Side-chain swaps in a minibinder against a plasmid stabilization system protein

The target was a plasmid stabilization system protein from Vibrionaceae: MAVAIEYTVAFEQTADLAIGHFAEYTSERQAIEKIESVLDRFEETVSVDPYIYVRSPSLLALGITDVREANIDGMRLLYDVDERDDTIVVTGLILLSQKQNVEAQLVNYCLIYK

The starting design was a 75-residue minibinder: DDDDDLFAELLEAAERSGDFILFFLIALFFAENGELSDDDKERLRRFFNFLTKNYEVPPPGSDFWRRRRRRRERR

All structures and binding outcomes described here were computed, and none was measured.

1. L10->Q made predicted binding much weaker than that of the starting design. In the binder's first helix, L10 had only grazed target L106 and C110, yet the glutamine mutant could not be placed reliably on the target. So marginal a contact hardly explains the loss, and the leucine may instead have helped hold the binder's own helices together.

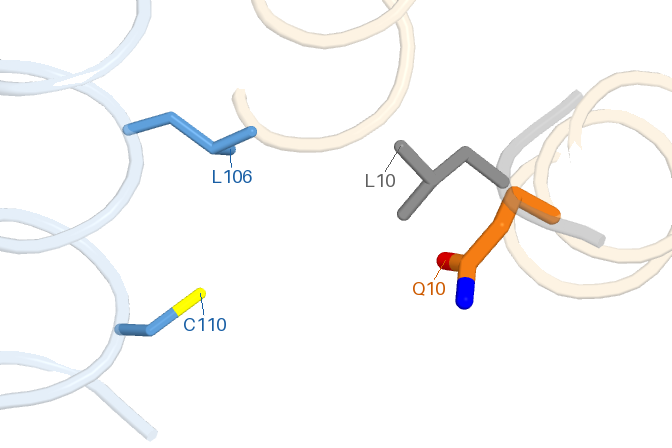
L10->Q is shown near target L106 and C110, with the old side chain gray, the new one orange and target residues blue. Throughout, dashed lines are the polar contacts of just the one model drawn; the text follows the consensus of the predictions, so the two can differ.

2. Y55->F left computed binding about level, so the starting sequence remained the working design. This binder loop tyrosine had rested against target T8, T91 and L93. Phenylalanine kept T8 and L93, while binder R68 stopped packing against target E36. The hydroxyl appeared dispensable in this setting.

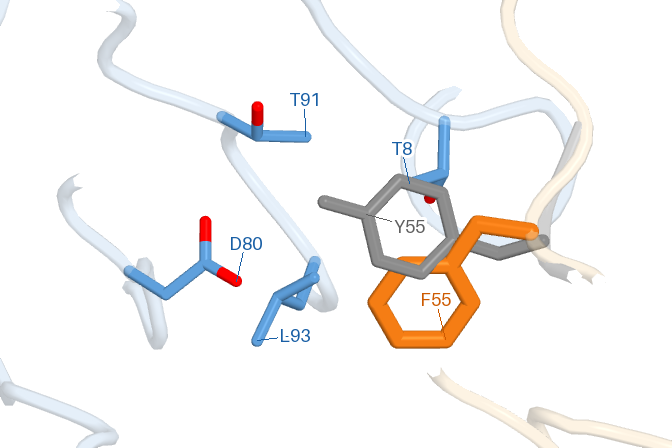
Y55->F is shown with target T8, D80, T91 and L93.

3. D19->W was predicted to weaken binding. From the loop before the binder's second helix, D19 had packed against target Y109 and hydrogen-bonded to it. With tryptophan, the modelled complex became uncertain. A bulky ring that cannot accept a hydrogen bond as a carboxylate does was plausibly a poor partner for that tyrosine.

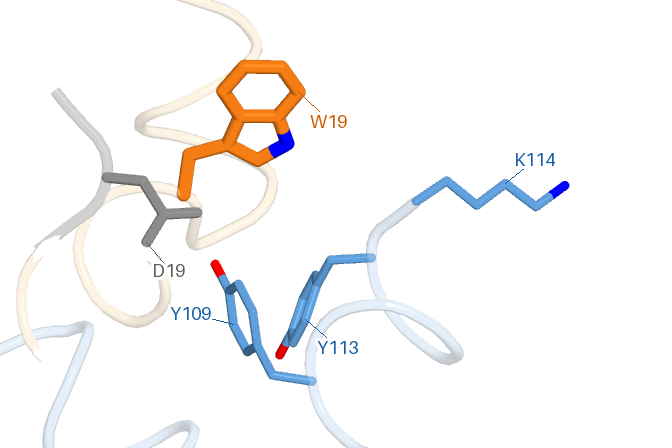
D19->W is shown with target Y109, Y113 and K114.

4. With R45->V, predicted binding was essentially unchanged, and the swap was not kept. The arginine, in the binder's third helix, had hydrogen-bonded to the backbone of target L62 and lain against G63. Valine retained only the G63 contact, suggesting that the hydrogen bond contributed little.

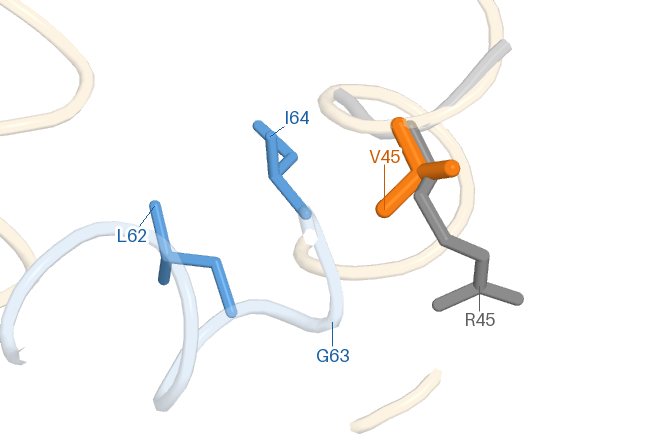
R45->V is shown with target L62, G63 and I64.

5. The mutant D19->L + F24->K + D63->E was far inferior by the score. No dependable binding arrangement emerged. Binder D19 had bonded to target Y109, whereas D63, in the fourth helix, had merely brushed target E12. F24, in the second helix, had sat among target L59, L78, L93 and I94. Putting a charged lysine into that hydrophobic patch is a likely cause, but the swaps were not tested separately.

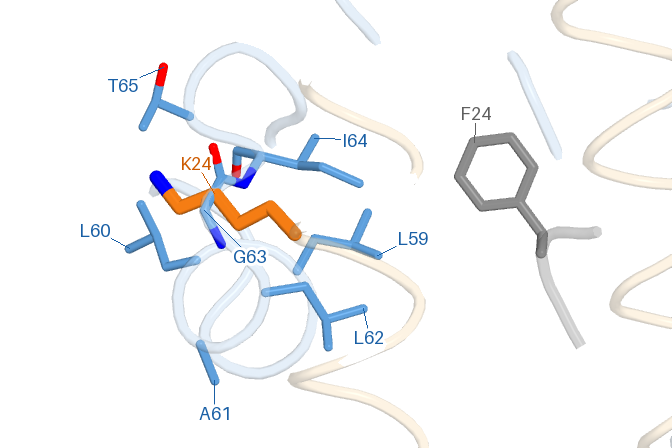
F24->K is shown near target L59 to T65, with the mutant laid onto the earlier design's pose.

6. F48->L made no appreciable difference to computed binding and was set aside. In the binder's third helix, phenylalanine had covered target I64 and V67. Leucine reached only I64, and binder R45 lost its hydrogen bond to the backbone of target L62. A smaller hydrophobic side chain seemed adequate here, though it offered no advantage.

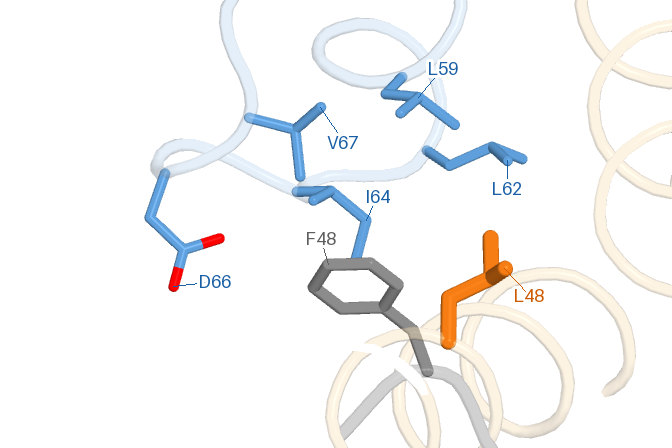
F48->L is shown with target L59, L62, I64, D66 and V67.

7. For I21->Y + E56->Y + V57->Q, computed binding went down. The model could not settle on a placement for this mutant. I21, in the binder's second helix, had fitted among target A10, Q13, T14 and Y109. In the binder's long loop, E56 had made a backbone-to-backbone hydrogen bond with target V9, and V57 had touched target E6. Tyrosine may have crowded the site of I21, although either loop swap could also have been responsible.

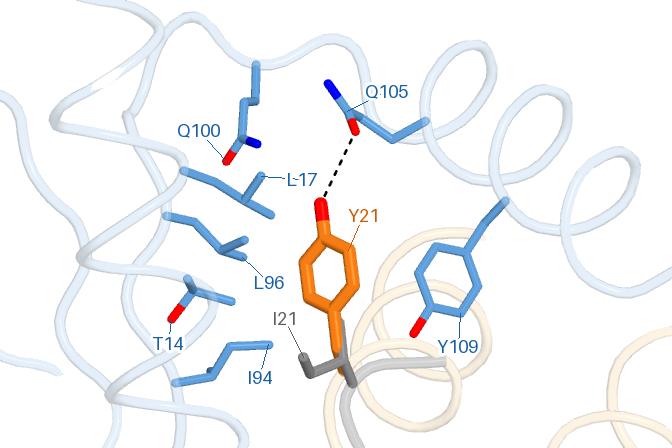
I21->Y is shown among target T14, L17, I94, L96, Q100, Q105 and Y109.

8. F23->W gave weaker predicted binding. F23, in the binder's second helix, had scarcely reached target I64, and tryptophan made no lasting contact. Binder F24 lost target L93 and binder R45 lost target L62 and G63, although binder P58 gained target E12. The larger ring may have disturbed how neighboring side chains met the target.

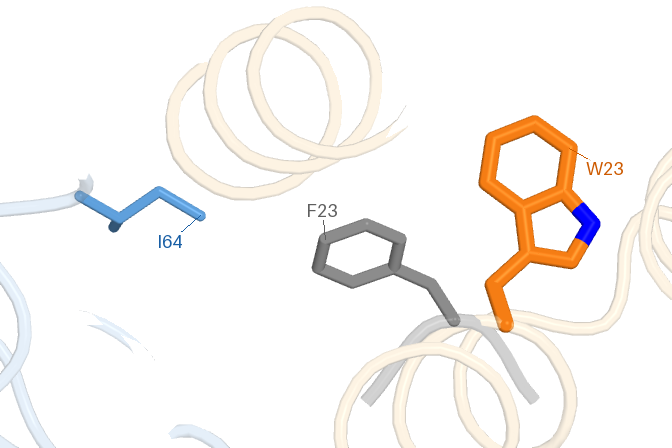
F23->W is shown beside target I64.

9. R68->F was predicted to strengthen binding, and this mutant became the working design. In the binder's fourth helix, arginine had formed salt bridges with target E36, D40 and E43 and packed against E36 and L39. Phenylalanine instead lay against target I19, I32, I35 and E36. Binder S62 and W65 gained hydrogen bonds to target E12, and binder F64 met target D16, while binder R72 and R75 lost salt bridges to target E43 and D40, respectively. The helix apparently resettled, with hydrophobic burial and new hydrogen bonds outweighing the lost charge pairs.

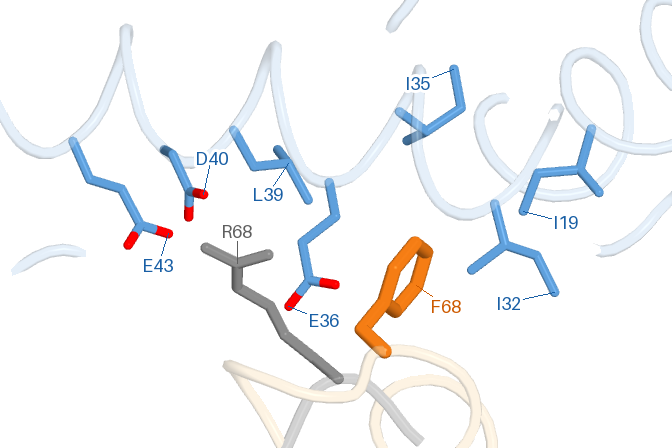
R68->F is shown with target I19, I32, I35, E36, L39, D40 and E43.

10. After P60->A, computed binding stayed about where R68->F had left it, and proline was retained. Neither residue at this binder loop position made sustained contact with the target. The loop seemed not to depend on the rigidity of this proline.

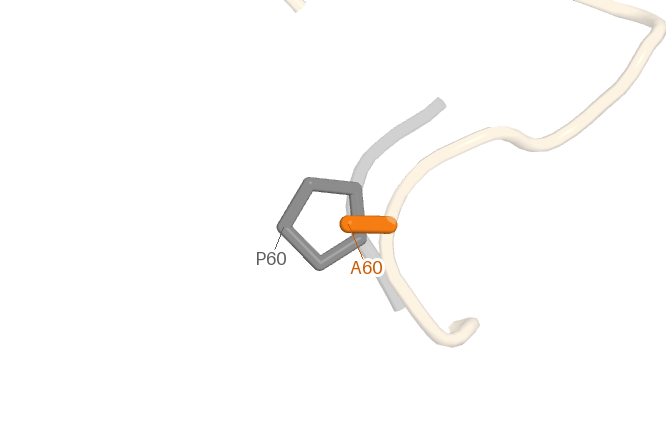
P60->A is shown with no target residue close enough to be drawn.

11. R70->Y was about even with the working design by the score and was not adopted. R70, in the binder's fourth helix, had formed salt bridges with target E33, E36 and D40. Tyrosine gave these up but kept the packing and backbone hydrogen bond with E36. Neighboring binder residues also shed contacts, including the salt bridge from R67 to target E28. These charge pairs, probably exposed to water, appeared to be worth little.

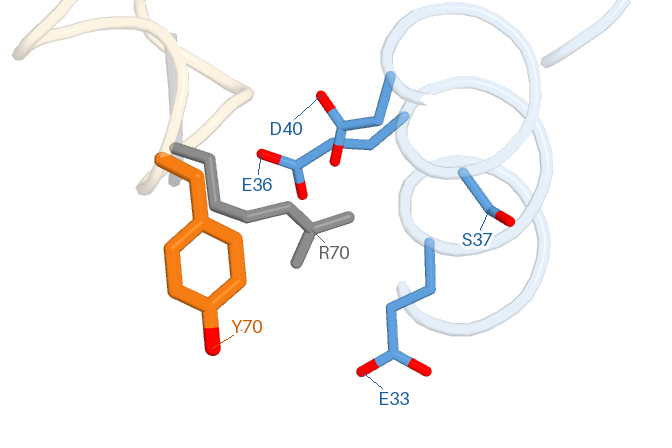
R70->Y is shown with target E33, E36, S37 and D40.

12. With P58->Q, computed binding went down. This binder loop proline had packed against target T8 and V9. Glutamine touched V9 and E12 and made a backbone-to-backbone hydrogen bond with target Y7. However, binder I21, W65 and R67 lost their respective contacts with target I94, E12 and E28. Proline may have held the loop in a shape that suited the helices on either side, a benefit the new bond did not replace.

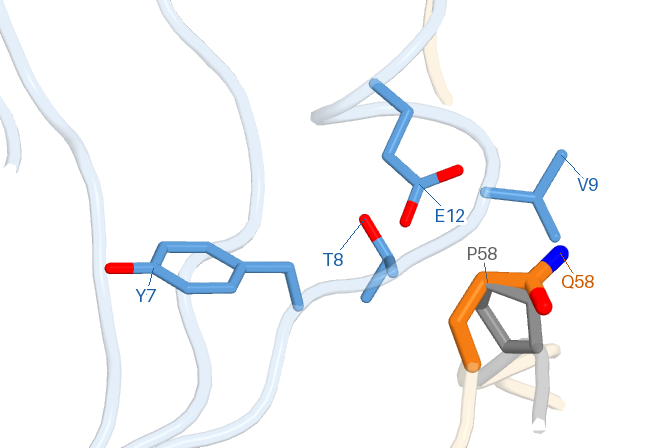
P58->Q is shown with target Y7, T8, V9 and E12.

13. The mutant R67->W was inferior by the score. In the binder's fourth helix, R67 had formed salt bridges with target D16 and E28 and rested on I32, whereas tryptophan touched only E12. Binder F64, W65 and R72 found new partners, and the hydrogen bond from binder S62 to target E12 disappeared. Losing the positive charge, or accommodating the ring, seems to have shifted the helix into a poorer position.

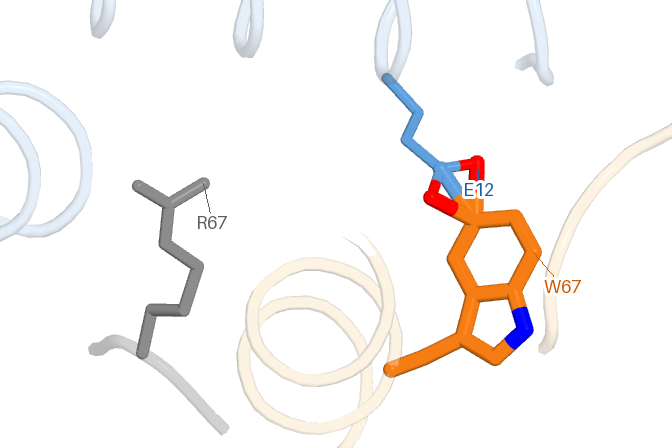
R67->W is shown beside target E12, with the old binder laid onto the new pose.

14. F48->Y made predicted binding stronger, and it joined R68->F in the working design. Tyrosine preserved this third-helix position's packing against target I64, D66 and V67 and added a hydrogen bond to D66. Elsewhere, binder E32 gained packing against target S58, and binder I21 lost target I94. Since leucine had brought no gain here, the benefit plausibly came from a hydroxyl reaching the acidic edge of a hydrophobic patch.

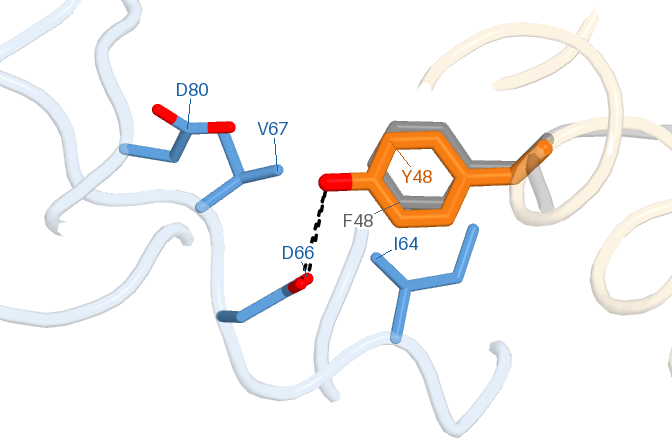
F48->Y is shown with target I64, D66, V67 and D80.

15. Together, I21->T + F29->A + R72->F were predicted to weaken binding. In the binder's second helix, threonine kept target A10 and Y109 and hydrogen-bonded to Q13, but lost T14. Alanine touched target V102 in place of E103 and L106, while binder I26 picked up L106. Position 72, in the fourth helix, had no persistent target contact before or after. Reduced hydrophobic packing could have contributed, but this mutant could not assign the loss to any one swap.

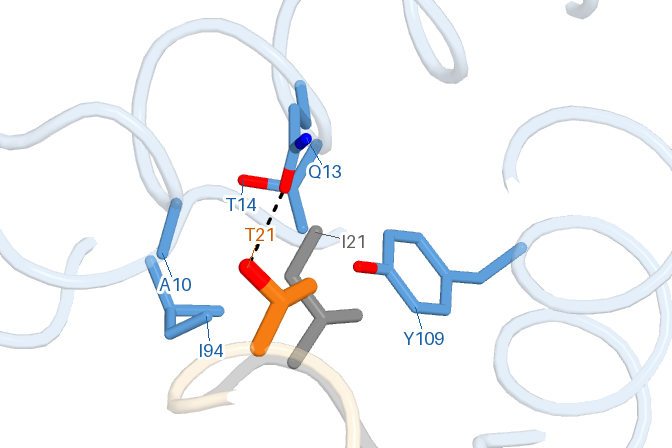
I21->T is shown with target A10, Q13, T14, I94 and Y109.

16. With R72->F alone, computed binding went down as well. Again, neither side chain engaged the target consistently, so direct contacts do not explain the result. Binder I21 regained target I94, but binder R67 lost its salt bridge to target E28 and binder R69 its backbone hydrogen bond to target E36. The effect was perhaps indirect, and it meant that the previous loss need not have come from I21->T or F29->A.

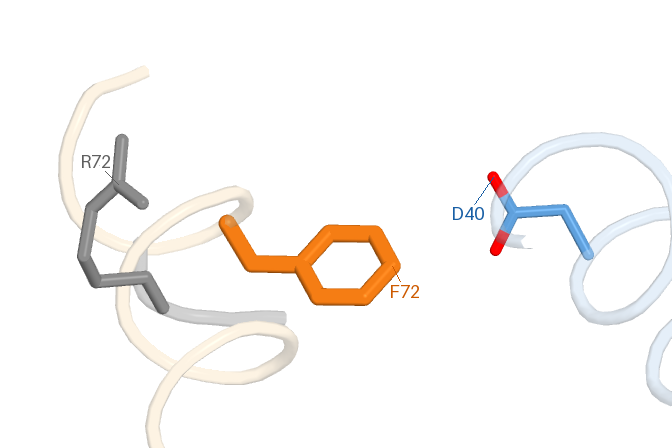
R72->F is shown near target D40, with the old binder laid onto the new pose.

17. The mutant T52->R + G61->E + F68->R was far superior by the score and became the working design. In the binder's third helix, T52 had made no regular contact, but arginine formed a salt bridge with target D80. Binder loop position 61 remained clear of the target. The restored R68 traded the phenylalanine's contacts for salt bridges with target E36, D40 and E43, a hydrogen bond to the E36 backbone and packing against L39. Binder Y48 and Y55 gained hydrogen bonds to target D80 and E6, respectively, though Y55 lost target L93. The new bonding around D80 is a plausible source of the gain, but no swap was isolated. Because phenylalanine had earlier outperformed arginine at 68, the preference there may depend on its surroundings.

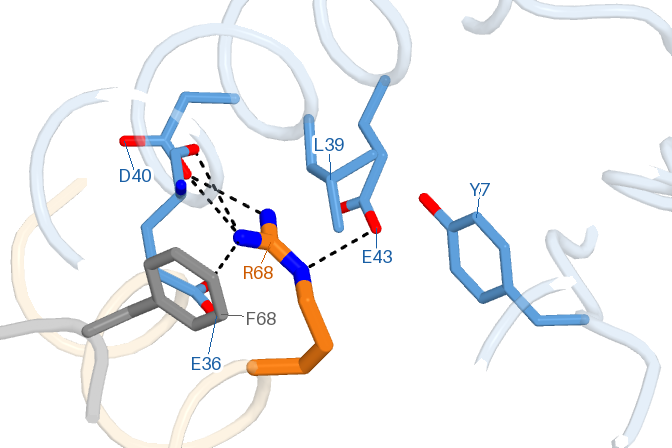
F68->R is shown with target Y7, E36, L39, D40 and E43, with the old binder laid onto the new pose.

This last mutant was the best overall, with a confidently modelled interface and much stronger predicted binding than the starting design. It differed from the start by F48->Y + T52->R + G61->E.

Its sequence was: DDDDDLFAELLEAAERSGDFILFFLIALFFAENGELSDDDKERLRRFYNFLRKNYEVPPPESDFWRRRRRRRERR

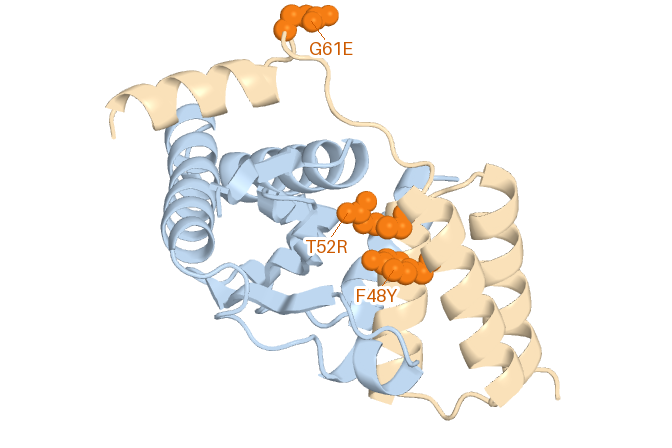
The final complex is shown with the target pale blue, the binder pale orange and side chains differing from the start as orange spheres.

The predictions favored a hydrophobic face on the binder's second helix. F20, I21, F24, L25, L28 and F29 covered a target surface that included A10, L59, L78, L93, I94, L106 and Y109. At its edges, binder D19 hydrogen-bonded to target Y109 and binder E32 paired with target R76. On the third helix, the favored combination was tyrosine at 48, against target I64 and V67, with arginine at 52, both bonding to target D80. In the following loop, the binder's E56 backbone and P58 lay along target V9.

The fourth helix was best served by F64 and W65 against target Y7 and by arginines facing target D16, E33, E36, D40 and E43, although position 68 could also use phenylalanine to reach nearby hydrophobic residues. Binder positions 45, 55, 60 and 70 tolerated the swaps tried. The predictions argued against glutamine at 10 or 58, tryptophan at 19, 23 or 67, and phenylalanine at 72. Less certainly, since the evidence came from combined swaps, they also discouraged placing a charge or a poorly sized side chain in the hydrophobic face.